The target is a Staphylococcus transcriptional regulator of the Lrp/AsnC family, possibly just one domain of it. Its site is formed mainly by two helices, with neighboring loops and strands, and the binder is an antibody Fv.

Target sequence: MPAVRERINKLKDSGIIKNYTIDIDYSALGYDIDIIIEIVIKNNLYKDFKTFIAEQSHVAFCYRISGDSCFLFKARFKTMQDVETFIDILQKYGHTKTHFIFSETV

Starting design: VH: EVQLVESGGGVVQPGGSLRLSCVASGFDFSTKNMNWVRQAPGKGLEWVAFVGAVGGEKYYAESVRGRFTISRDDSKNTVFLQMDSLRPEDTAIYYCAKLLMPNFPVENPTYDHHWGQGTLVTVSS VL: QSALTQPASVSGSPGQSITISCTGTSSNIGGYNYVSWYRQHPGEAPKAIIFDGKPVDSGISNRFSGSKFGNTASLTISGLQAEDEADYYCAARGPNESVLFGGGTKVTVL

Predicted complex (target, then binder):
């Protein structure tokens, strides 16, 4: 197995392997509410929005997308009140479309 | 002009309590995660507590867990630190801070780092 | 005991360049974590100077720069001046929204 370890290290040193991650059961941590949000950013708030989203630990990912919306992102919450607070804050940056995730099919 | 102004420090006996306040101005407080960071005399910086802008989640250093409580009041642009069961090792200058700590790569972020002047807490017999 | 390791002190003569190291692990500096650098003059609050290798605003001299490789971040001060004499702290994200600070480095200008 030394050859496998050396090969993995070479991939990490070259930057092909960026990081190691884990797959967390967030429902077991109390995060029972998953949402997908699309947002159209107002005026010149792109930089501020990207910084805000990047600092939110419960945001799973955020993509710049084509079409009518500017960004699409996934977030996890413990309570519906937290979702409402988050949506209210997002109104400072733009107009949102919120999609509740009922289940993960794959 | 961005300002973070801490208050509520003082001298207290071991086992006593203090409540620190930090009033923010000059930025959109309601969207910012806030921290308390302390510095014992002649020592380095130690992170103490965090309160999130969204959902109000709270996290604490192990050294203060169960004894300190962070909270925020967005209508007053204020962060609080309730300190109970104080020990001599809690003696420090306590800073309120906004720190830029992204969870994801972000290109050209808004550089939003702010520190208050600090408030001194002395715990001694 | 700091989670991030810095040298206790670094010294240099006016006009020289110095480098302060900050070593962590693959779970903080070696990961996606951005490294911040703070300068603290005696009797003052810390002030952010570098985020992700760049000055945080136009008030920070271009003489300050940062870099990161593997589990080690570095702060370089070129053209050392008397006003650079201060304590310097690195910081990175830790678990559960925590912030990991280095133990601090005292910079002395000879």
């Amino acid at each position: 197995m030394p050859a496998v370890r050396e090969r993995i290290n070479k991939l990490k040193d070259s930057g092909i392997i960026k990081n190691y991650t884990i797959d967390i059961d967030y429902s077991a941590l109390g995060y029972d509410i998953d949402i997908i949000i699309e947002i159209v950013i107002k005026n010149n708030l792109y930089k501020d929005f990207k910084t805000f989203i990047a600092e939110q630990s419960h945001v799973a990912f955020c993509y710049r997308i084509s079409g009518d919306s500017c960004f699409l992102f996934k977030a996890r919450f413990k309570t519906m009140q937290d979702v409402e607070t988050f949506i209210d804050i997002l109104q400072k940056y733009g107009h949102t479309k919120t999609h509740f995730i009922f289940s993960e099919t794959v | 002009e961005v300002q973070l102004v801490e208050s509520g420090g003082g001298v207290v006996q071991p086992g006593g309590s203090l409540r620190l306040s930090c009033v923010a101005s000059g930025f959109d407080f309601s969207t910012k995660n806030m921290n308390w960071v302390r510095q014992a005399p002649g020592k380095g910086l130690e992170w103490v507590a965090f309160v999130g802008a969204v959902g109000g989640e709270k996290y604490y250093a192990e050294s203060v867990r169960g004894r300190f409580t962070i909270s925020r009041d967005d209508s007053k642009n204020t962060v609080f630190l309730q300190m109970d069961s104080l020990r001599p090792e809690d003696t420090a200058i306590y800073y309120c801070a906004k720190l830029l700590m992204p969870n994801f790569p972000v290109e050209n972020p808004t550089y939003d780092h702010h520190w208050g002047q600090g408030t001194l807490v002395t715990v001694s017999s | 005991q700091s989670a991030l390791t810095q040298p206790a002190s670094v010294s240099g003569s006016p006009g020289q360049s110095i480098t302060i190291s900050c070593t962590g692990t693959s779970s903080n500096i070696g990961g996606y974590n951005y490294v911040s650098w703070y300068r603290q003059h005696p009797g003052e609050a810390p002030k952010a100077i570098i985020f992700d290798g760049k000055p945080v605003d136009s008030g920070i001299s271009n003489r300050f720069s940062g870099s990161k490789f593997g589990n080690t971040a570095s702060l370089t001060i070129s053209g050392l001046q008397a006003e650079d004499e201060a304590d310097y702290y690195c910081a990175a994200r830790g678990p559960n929204e925590s912030v990991l600070f280095g133990g601090g480095t005292k910079v002395t200008v000879l």

Every structure and outcome here is a computed view of the interface, and none comes from the laboratory. Numbering is sequential along each chain rather than by an antibody scheme. Binder residues carry VH or VL, and all others belong to the target. Each variant is compared with the reference, the best design so far, which begins as the starting design.

## Lysine in CDR-H3

What does VH P109K do? The modelled interface deteriorates. VH Pro109 only grazes Lys47 and Thr51, and lysine finds no lasting partner, while VH Phe104 loses Val59 and VH Val106 loses Ala54. A positive charge near Lys47 may be unwelcome, or the loop may miss proline's rigidity.

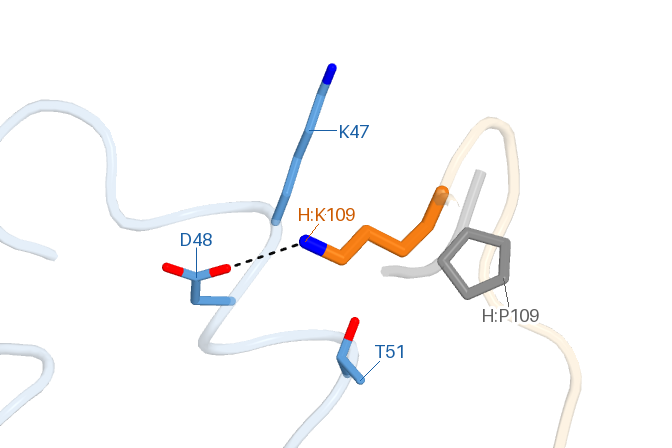
VH P109K beside Lys47, Asp48 and Thr51, with the old side chain gray, the new one orange and target residues blue. These views use one predicted model apiece and draw its polar contacts as dashes; the description keeps to bonds found in a majority of the models.

## Tyrosine in CDR-L3

How does VL R93Y fare? It is predicted to weaken binding. Neither side chain holds a contact with the target, so the effect is probably indirect. Some contacts appear elsewhere, but CDR-H3 loses packing against Thr51, Ala54 and Val59.

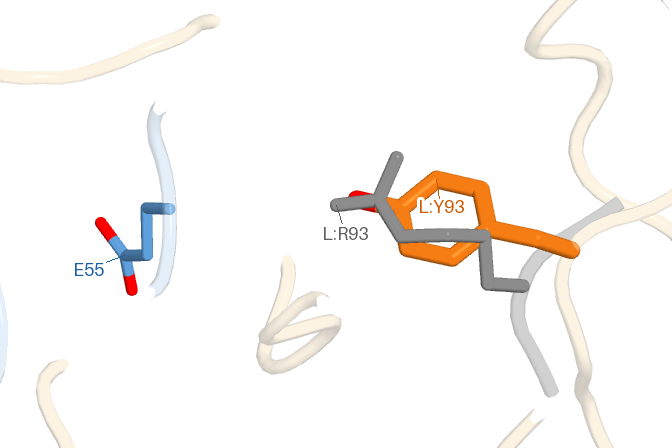
VL R93Y near Glu55.

## Larger rings and an acid

What comes of VH V54Y/N108D with VL Y32W? The combination is computed to be unfavorable. VH Tyr54 adds Thr85 and Ile89 to valine's contacts with His58 and Phe86, and VH Asp108 merely brushes Lys47, as asparagine does. VL Trp32 gives up tyrosine's contact with Asn19, and VH Glu57 and VH Asn103 let go of Ser57. No single mutation can be blamed.

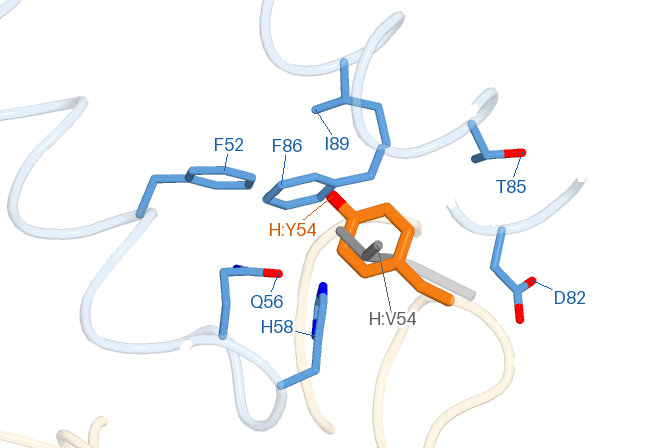
VH V54Y among Phe52, His58, Thr85, Phe86 and Ile89.

## A shorter aliphatic side chain

Does VH L99V matter? The modelled interface is essentially unchanged. Leucine and valine both only skim Glu55, so trimming the side chain has little to disturb. The reference stays.

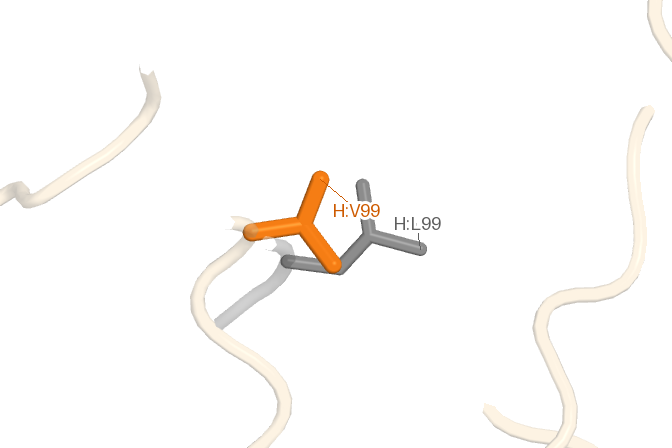
VH L99V, with no target residue close enough to draw.

## Histidine in CDR-H1

What about VH N33H? Predicted binding stays about level, and the mutation is not kept. Histidine preserves asparagine's hydrogen bond to the Glu55 backbone and also rests against that residue. The loss of the bond from VH Glu57 to Ser57 may offset this.

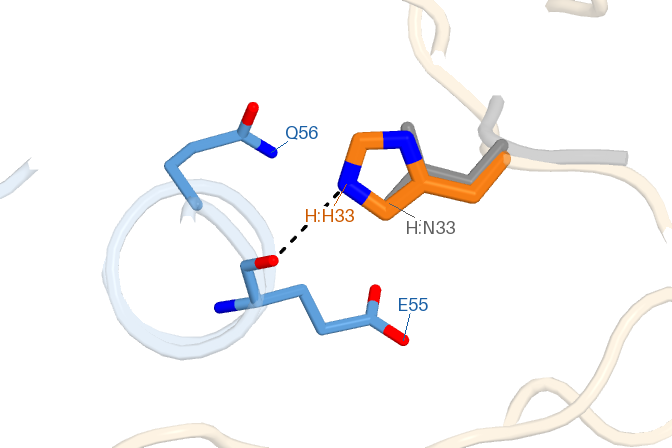
VH N33H beside Glu55 and Gln56.

## Removing a side chain

What happens with VH N103G? It is computed to be roughly neutral and is set aside. Glycine loses asparagine's hydrogen bond to the Glu55 backbone and its contact with Ser57, but retains the backbone-to-backbone bond with Ala54. That bond needs no side chain, which may explain the tolerance.

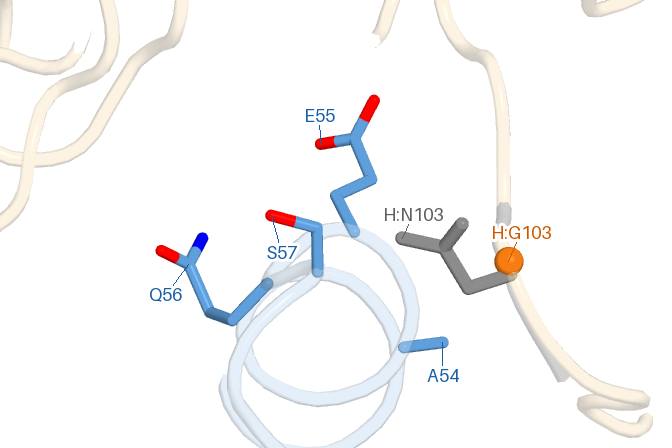
VH N103G alongside Ala54, Glu55, Gln56 and Ser57.

## Arginine, serine and glycine

Where does VH N103R/T110S with VL S26G lead? To about the same predicted binding, so the reference stands. VH Arg103 keeps the backbone bond to Ala54 and touches Ser57. VH Ser110 retains its backbone bond to Thr51 and meets Lys47, but lacks threonine's bond to Asp48. VL Gly26 drops a faint contact with Lys12. Again, the main backbone bonds survive.

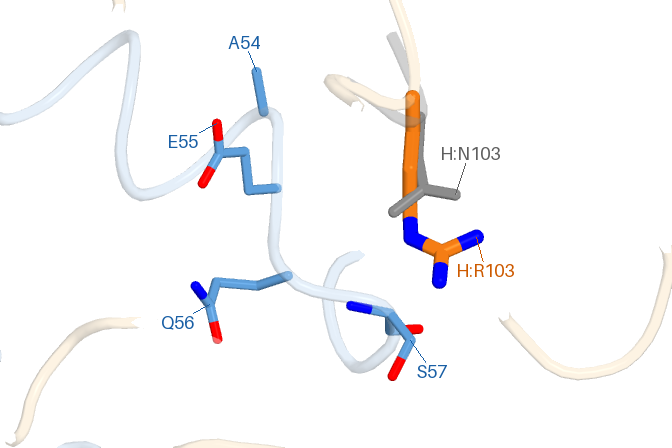
VH N103R alongside Ala54, Glu55, Gln56 and Ser57.

## A hydroxyl in CDR-H2

What does VH G56S bring? It is predicted to strengthen binding, and this variant becomes the reference. Glycine has no stable contact, whereas serine hydrogen-bonds to Asp82, and VH Val54 trades His58 for Asp82. A small hydroxyl donor suits an acidic partner, which probably accounts for the gain.

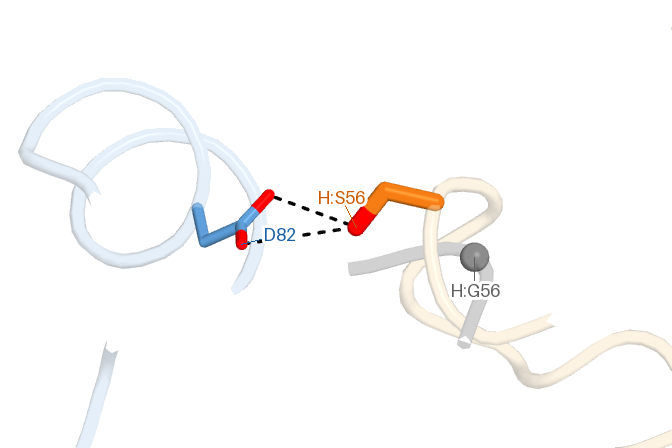
VH G56S next to Asp82.

## Aspartate for threonine

How does the target take VH T110D? The mutation is predicted to diminish binding. Threonine hydrogen-bonds to Asp48 and both bonds with and leans on Thr51. Aspartate loses all of this and sets a negative charge beside Asp48. Since the variant carrying serine here holds level, repulsion is a likelier cause than the missing Asp48 bond alone.

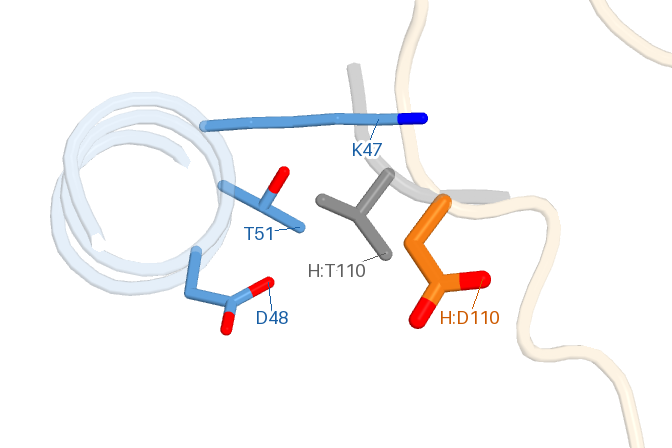
VH T110D near Lys47, Asp48 and Thr51.

## Methionine in CDR-L1

What follows from VL Y32M? The modelled interface deteriorates. In the current reference, tyrosine touches Asn19 and hydrogen-bonds to it, while methionine, with no hydroxyl, only touches it. VH Leu100, VH Met101 and VH Asn103 also lose contacts with Glu55, hinting that the tyrosine helps position CDR-H3.

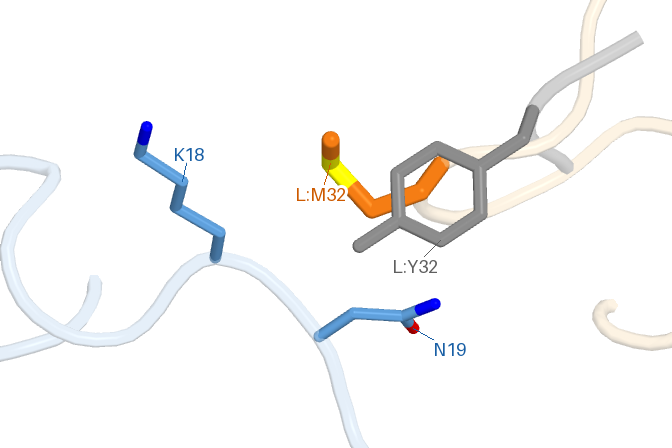
VL Y32M beside Lys18 and Asn19.

## Valine for alanine

What is the effect of VH A53V? The modelled interface improves, and the mutation joins VH G56S in the reference. Alanine hardly reaches Phe52 and Ile89, but valine nestles against both and against Phe86, apparently filling a hydrophobic hollow. Nearby, the VH Gly55 backbone bonds to Asp82, VH Ser56 meets Lys78, and VH Glu57 bonds to Tyr31.

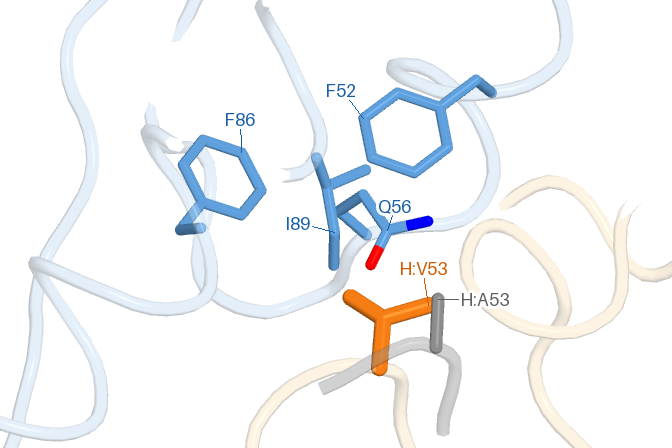
VH A53V among Phe52, Gln56, Phe86 and Ile89.

## Replacing prolines

Does VH L99I/P102S/P109L shift anything? Predicted binding hardly moves, and the reference stays. VH Ile99 loses a marginal contact with Glu55, VH Ser102 touches Ala54 more lightly than proline does, and VH Leu109 takes over proline's contact with Thr51. Proline is evidently not essential at VH 109, so the earlier lysine result may owe more to charge.

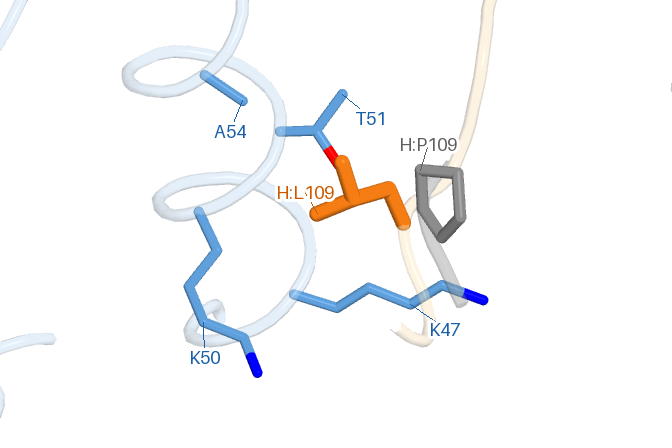
VH P109L near Lys47, Lys50, Thr51 and Ala54.

## An acid on its own

What does VH N108D do alone? It is computed to be about neutral and is not retained. A glancing contact with Lys47 becomes a salt bridge, but exposed ion pairs often gain little over their interactions with water. This also makes the mutation a less likely culprit in the earlier combination.

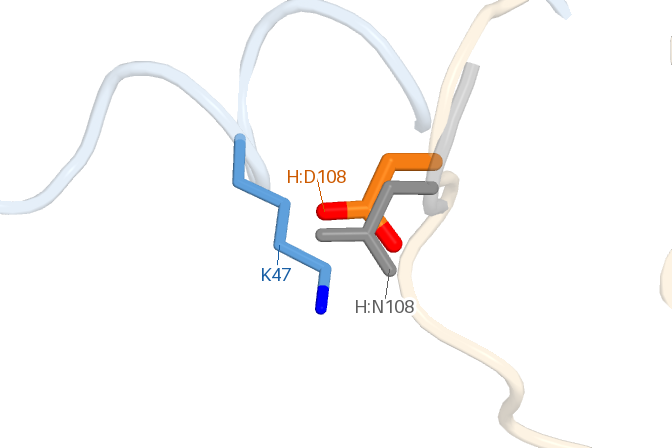
VH N108D next to Lys47.

## Mutations in CDR-H3 and CDR-L1

How does VH P102L/H113I with VL N28D perform? The set is predicted to boost binding and is carried forward whole. VH Leu102 lies against Ala54 as proline does, while VH 113 and VL 28 have no persistent target contact before or after. Neighboring contacts shift just as in the neutral VH L99I/P102S/P109L variant. The contacts therefore do not explain the gain, and no one mutation earns the credit.

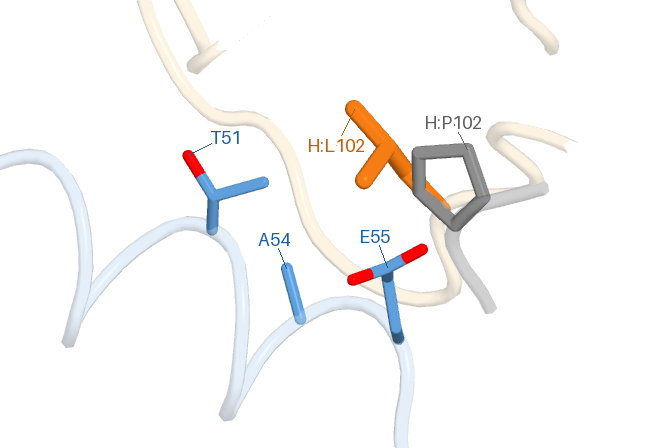
VH P102L beside Thr51, Ala54 and Glu55.

## Aspartate in CDR-H1

What changes with VH S30D? Very little in predicted binding, so the reference is unchanged. Serine's hydrogen bond to Lys92 becomes a salt bridge. VH Asp28 already pairs with that lysine, so another acid may be redundant.

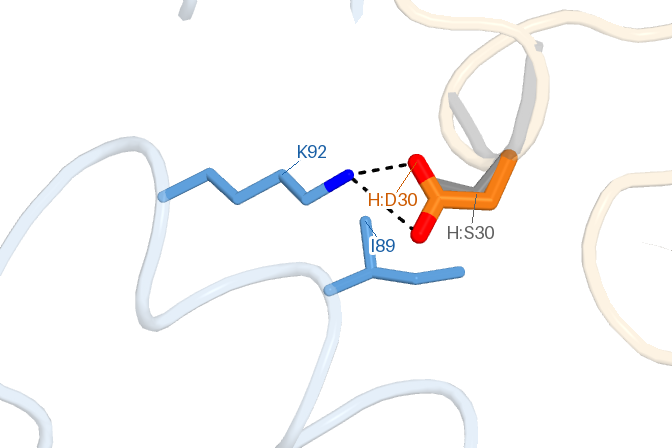
VH S30D near Ile89 and Lys92.

## Proline in CDR-H2

What is the result of VH V53P? It is computed to be unfavorable. Proline contacts Gln56 in place of Phe52, Phe86 and Ile89, while VH Val54 loses Thr85 and VH Ser56 loses Lys78. The ring seems to leave the hydrophobic hollow unfilled and may distort the loop.

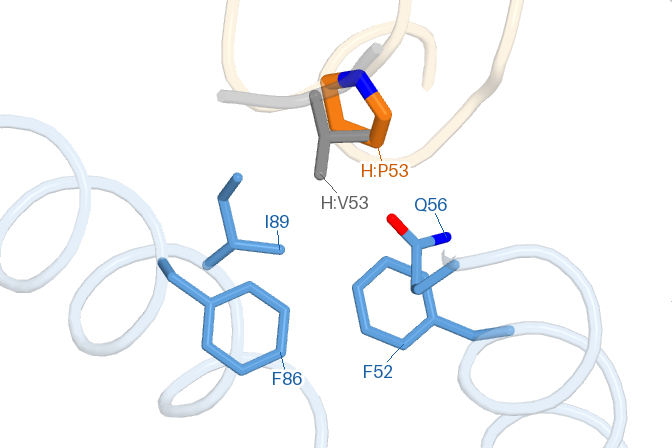
VH V53P among Phe52, Gln56, Phe86 and Ile89.

## Histidines and an isoleucine

What does VH V53H/V54H/L99I produce? The modelled interface deteriorates sharply. VH His53 keeps Phe52 and Ile89 and bonds to Gln56, but loses Phe86. VH His54 keeps Thr85 but loses Asp82 and Phe86, and VH Ile99 skims Glu55 as leucine does. Contacts with Tyr31, Lys78 and the Glu55 backbone also disappear. Bulky, polar rings probably fit this patch poorly, though the mutations are not separated here.

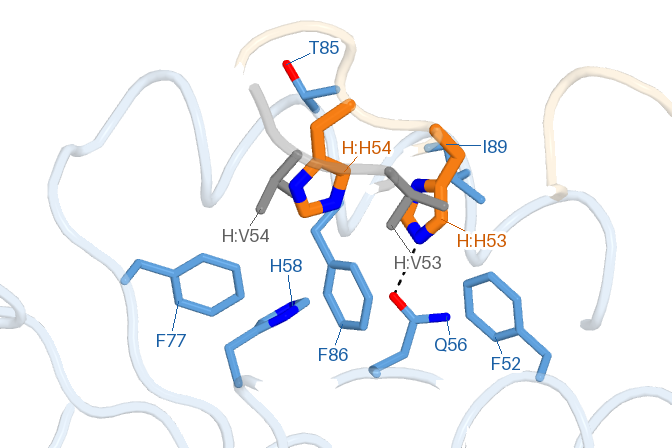
VH V53H/V54H near Phe52, Gln56, His58, Thr85, Phe86 and Ile89.

## The resulting design

The best design carries VH A53V/G56S/P102L/H113I and VL N28D. It is predicted to bind far better than the starting design, with a confidently modelled interface.

Final design: VH: EVQLVESGGGVVQPGGSLRLSCVASGFDFSTKNMNWVRQAPGKGLEWVAFVGVVGSEKYYAESVRGRFTISRDDSKNTVFLQMDSLRPEDTAIYYCAKLLMLNFPVENPTYDIHWGQGTLVTVSS VL: QSALTQPASVSGSPGQSITISCTGTSSDIGGYNYVSWYRQHPGEAPKAIIFDGKPVDSGISNRFSGSKFGNTASLTISGLQAEDEADYYCAARGPNESVLFGGGTKVTVL

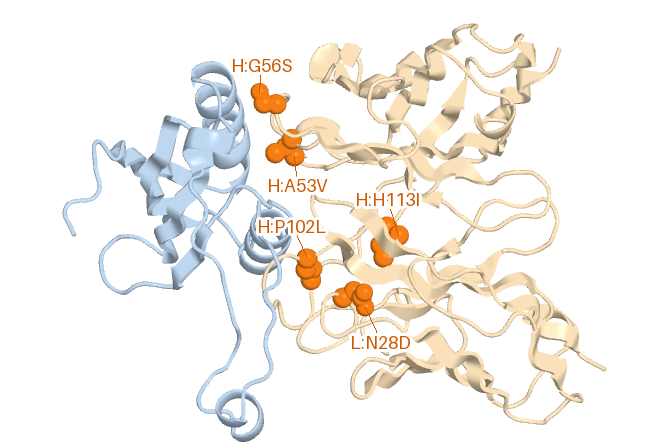
The whole final complex, with the target pale blue, the binder pale orange and side chains that differ from the start as orange spheres.

## What this target wants

The predictions favor compact hydrophobic side chains against Phe52, Phe86 and Ile89, supplied by VH Val53 with VH Val54 and VH Thr31 alongside. At the edge of that patch, they favor a small hydrogen-bond donor at VH 56 for Asp82.

Along the other part of the site, CDR-H3 carries the modelled interface. VH Lys98 pairs with Glu55, VH Phe104 covers Ala54, Val59, Ala60 and Phe61, and the backbone at VH 103 bonds to Ala54, tolerating different side chains. A small, uncharged hydroxyl residue suits VH 110, near Asp48 and Thr51. VH Leu102, VH Ile113 and VL Asp28 are supported only as a set, and VL Tyr32 and VL Arg93 fare better than the replacements tried.

Extra salt bridges to Lys47 or Lys92 bring no clear predicted gain. The predictions disfavor an acid at VH 110, lysine at VH 109, proline at VH 53 and, on the evidence of combined mutations only, bulky rings at VH 53 and VH 54.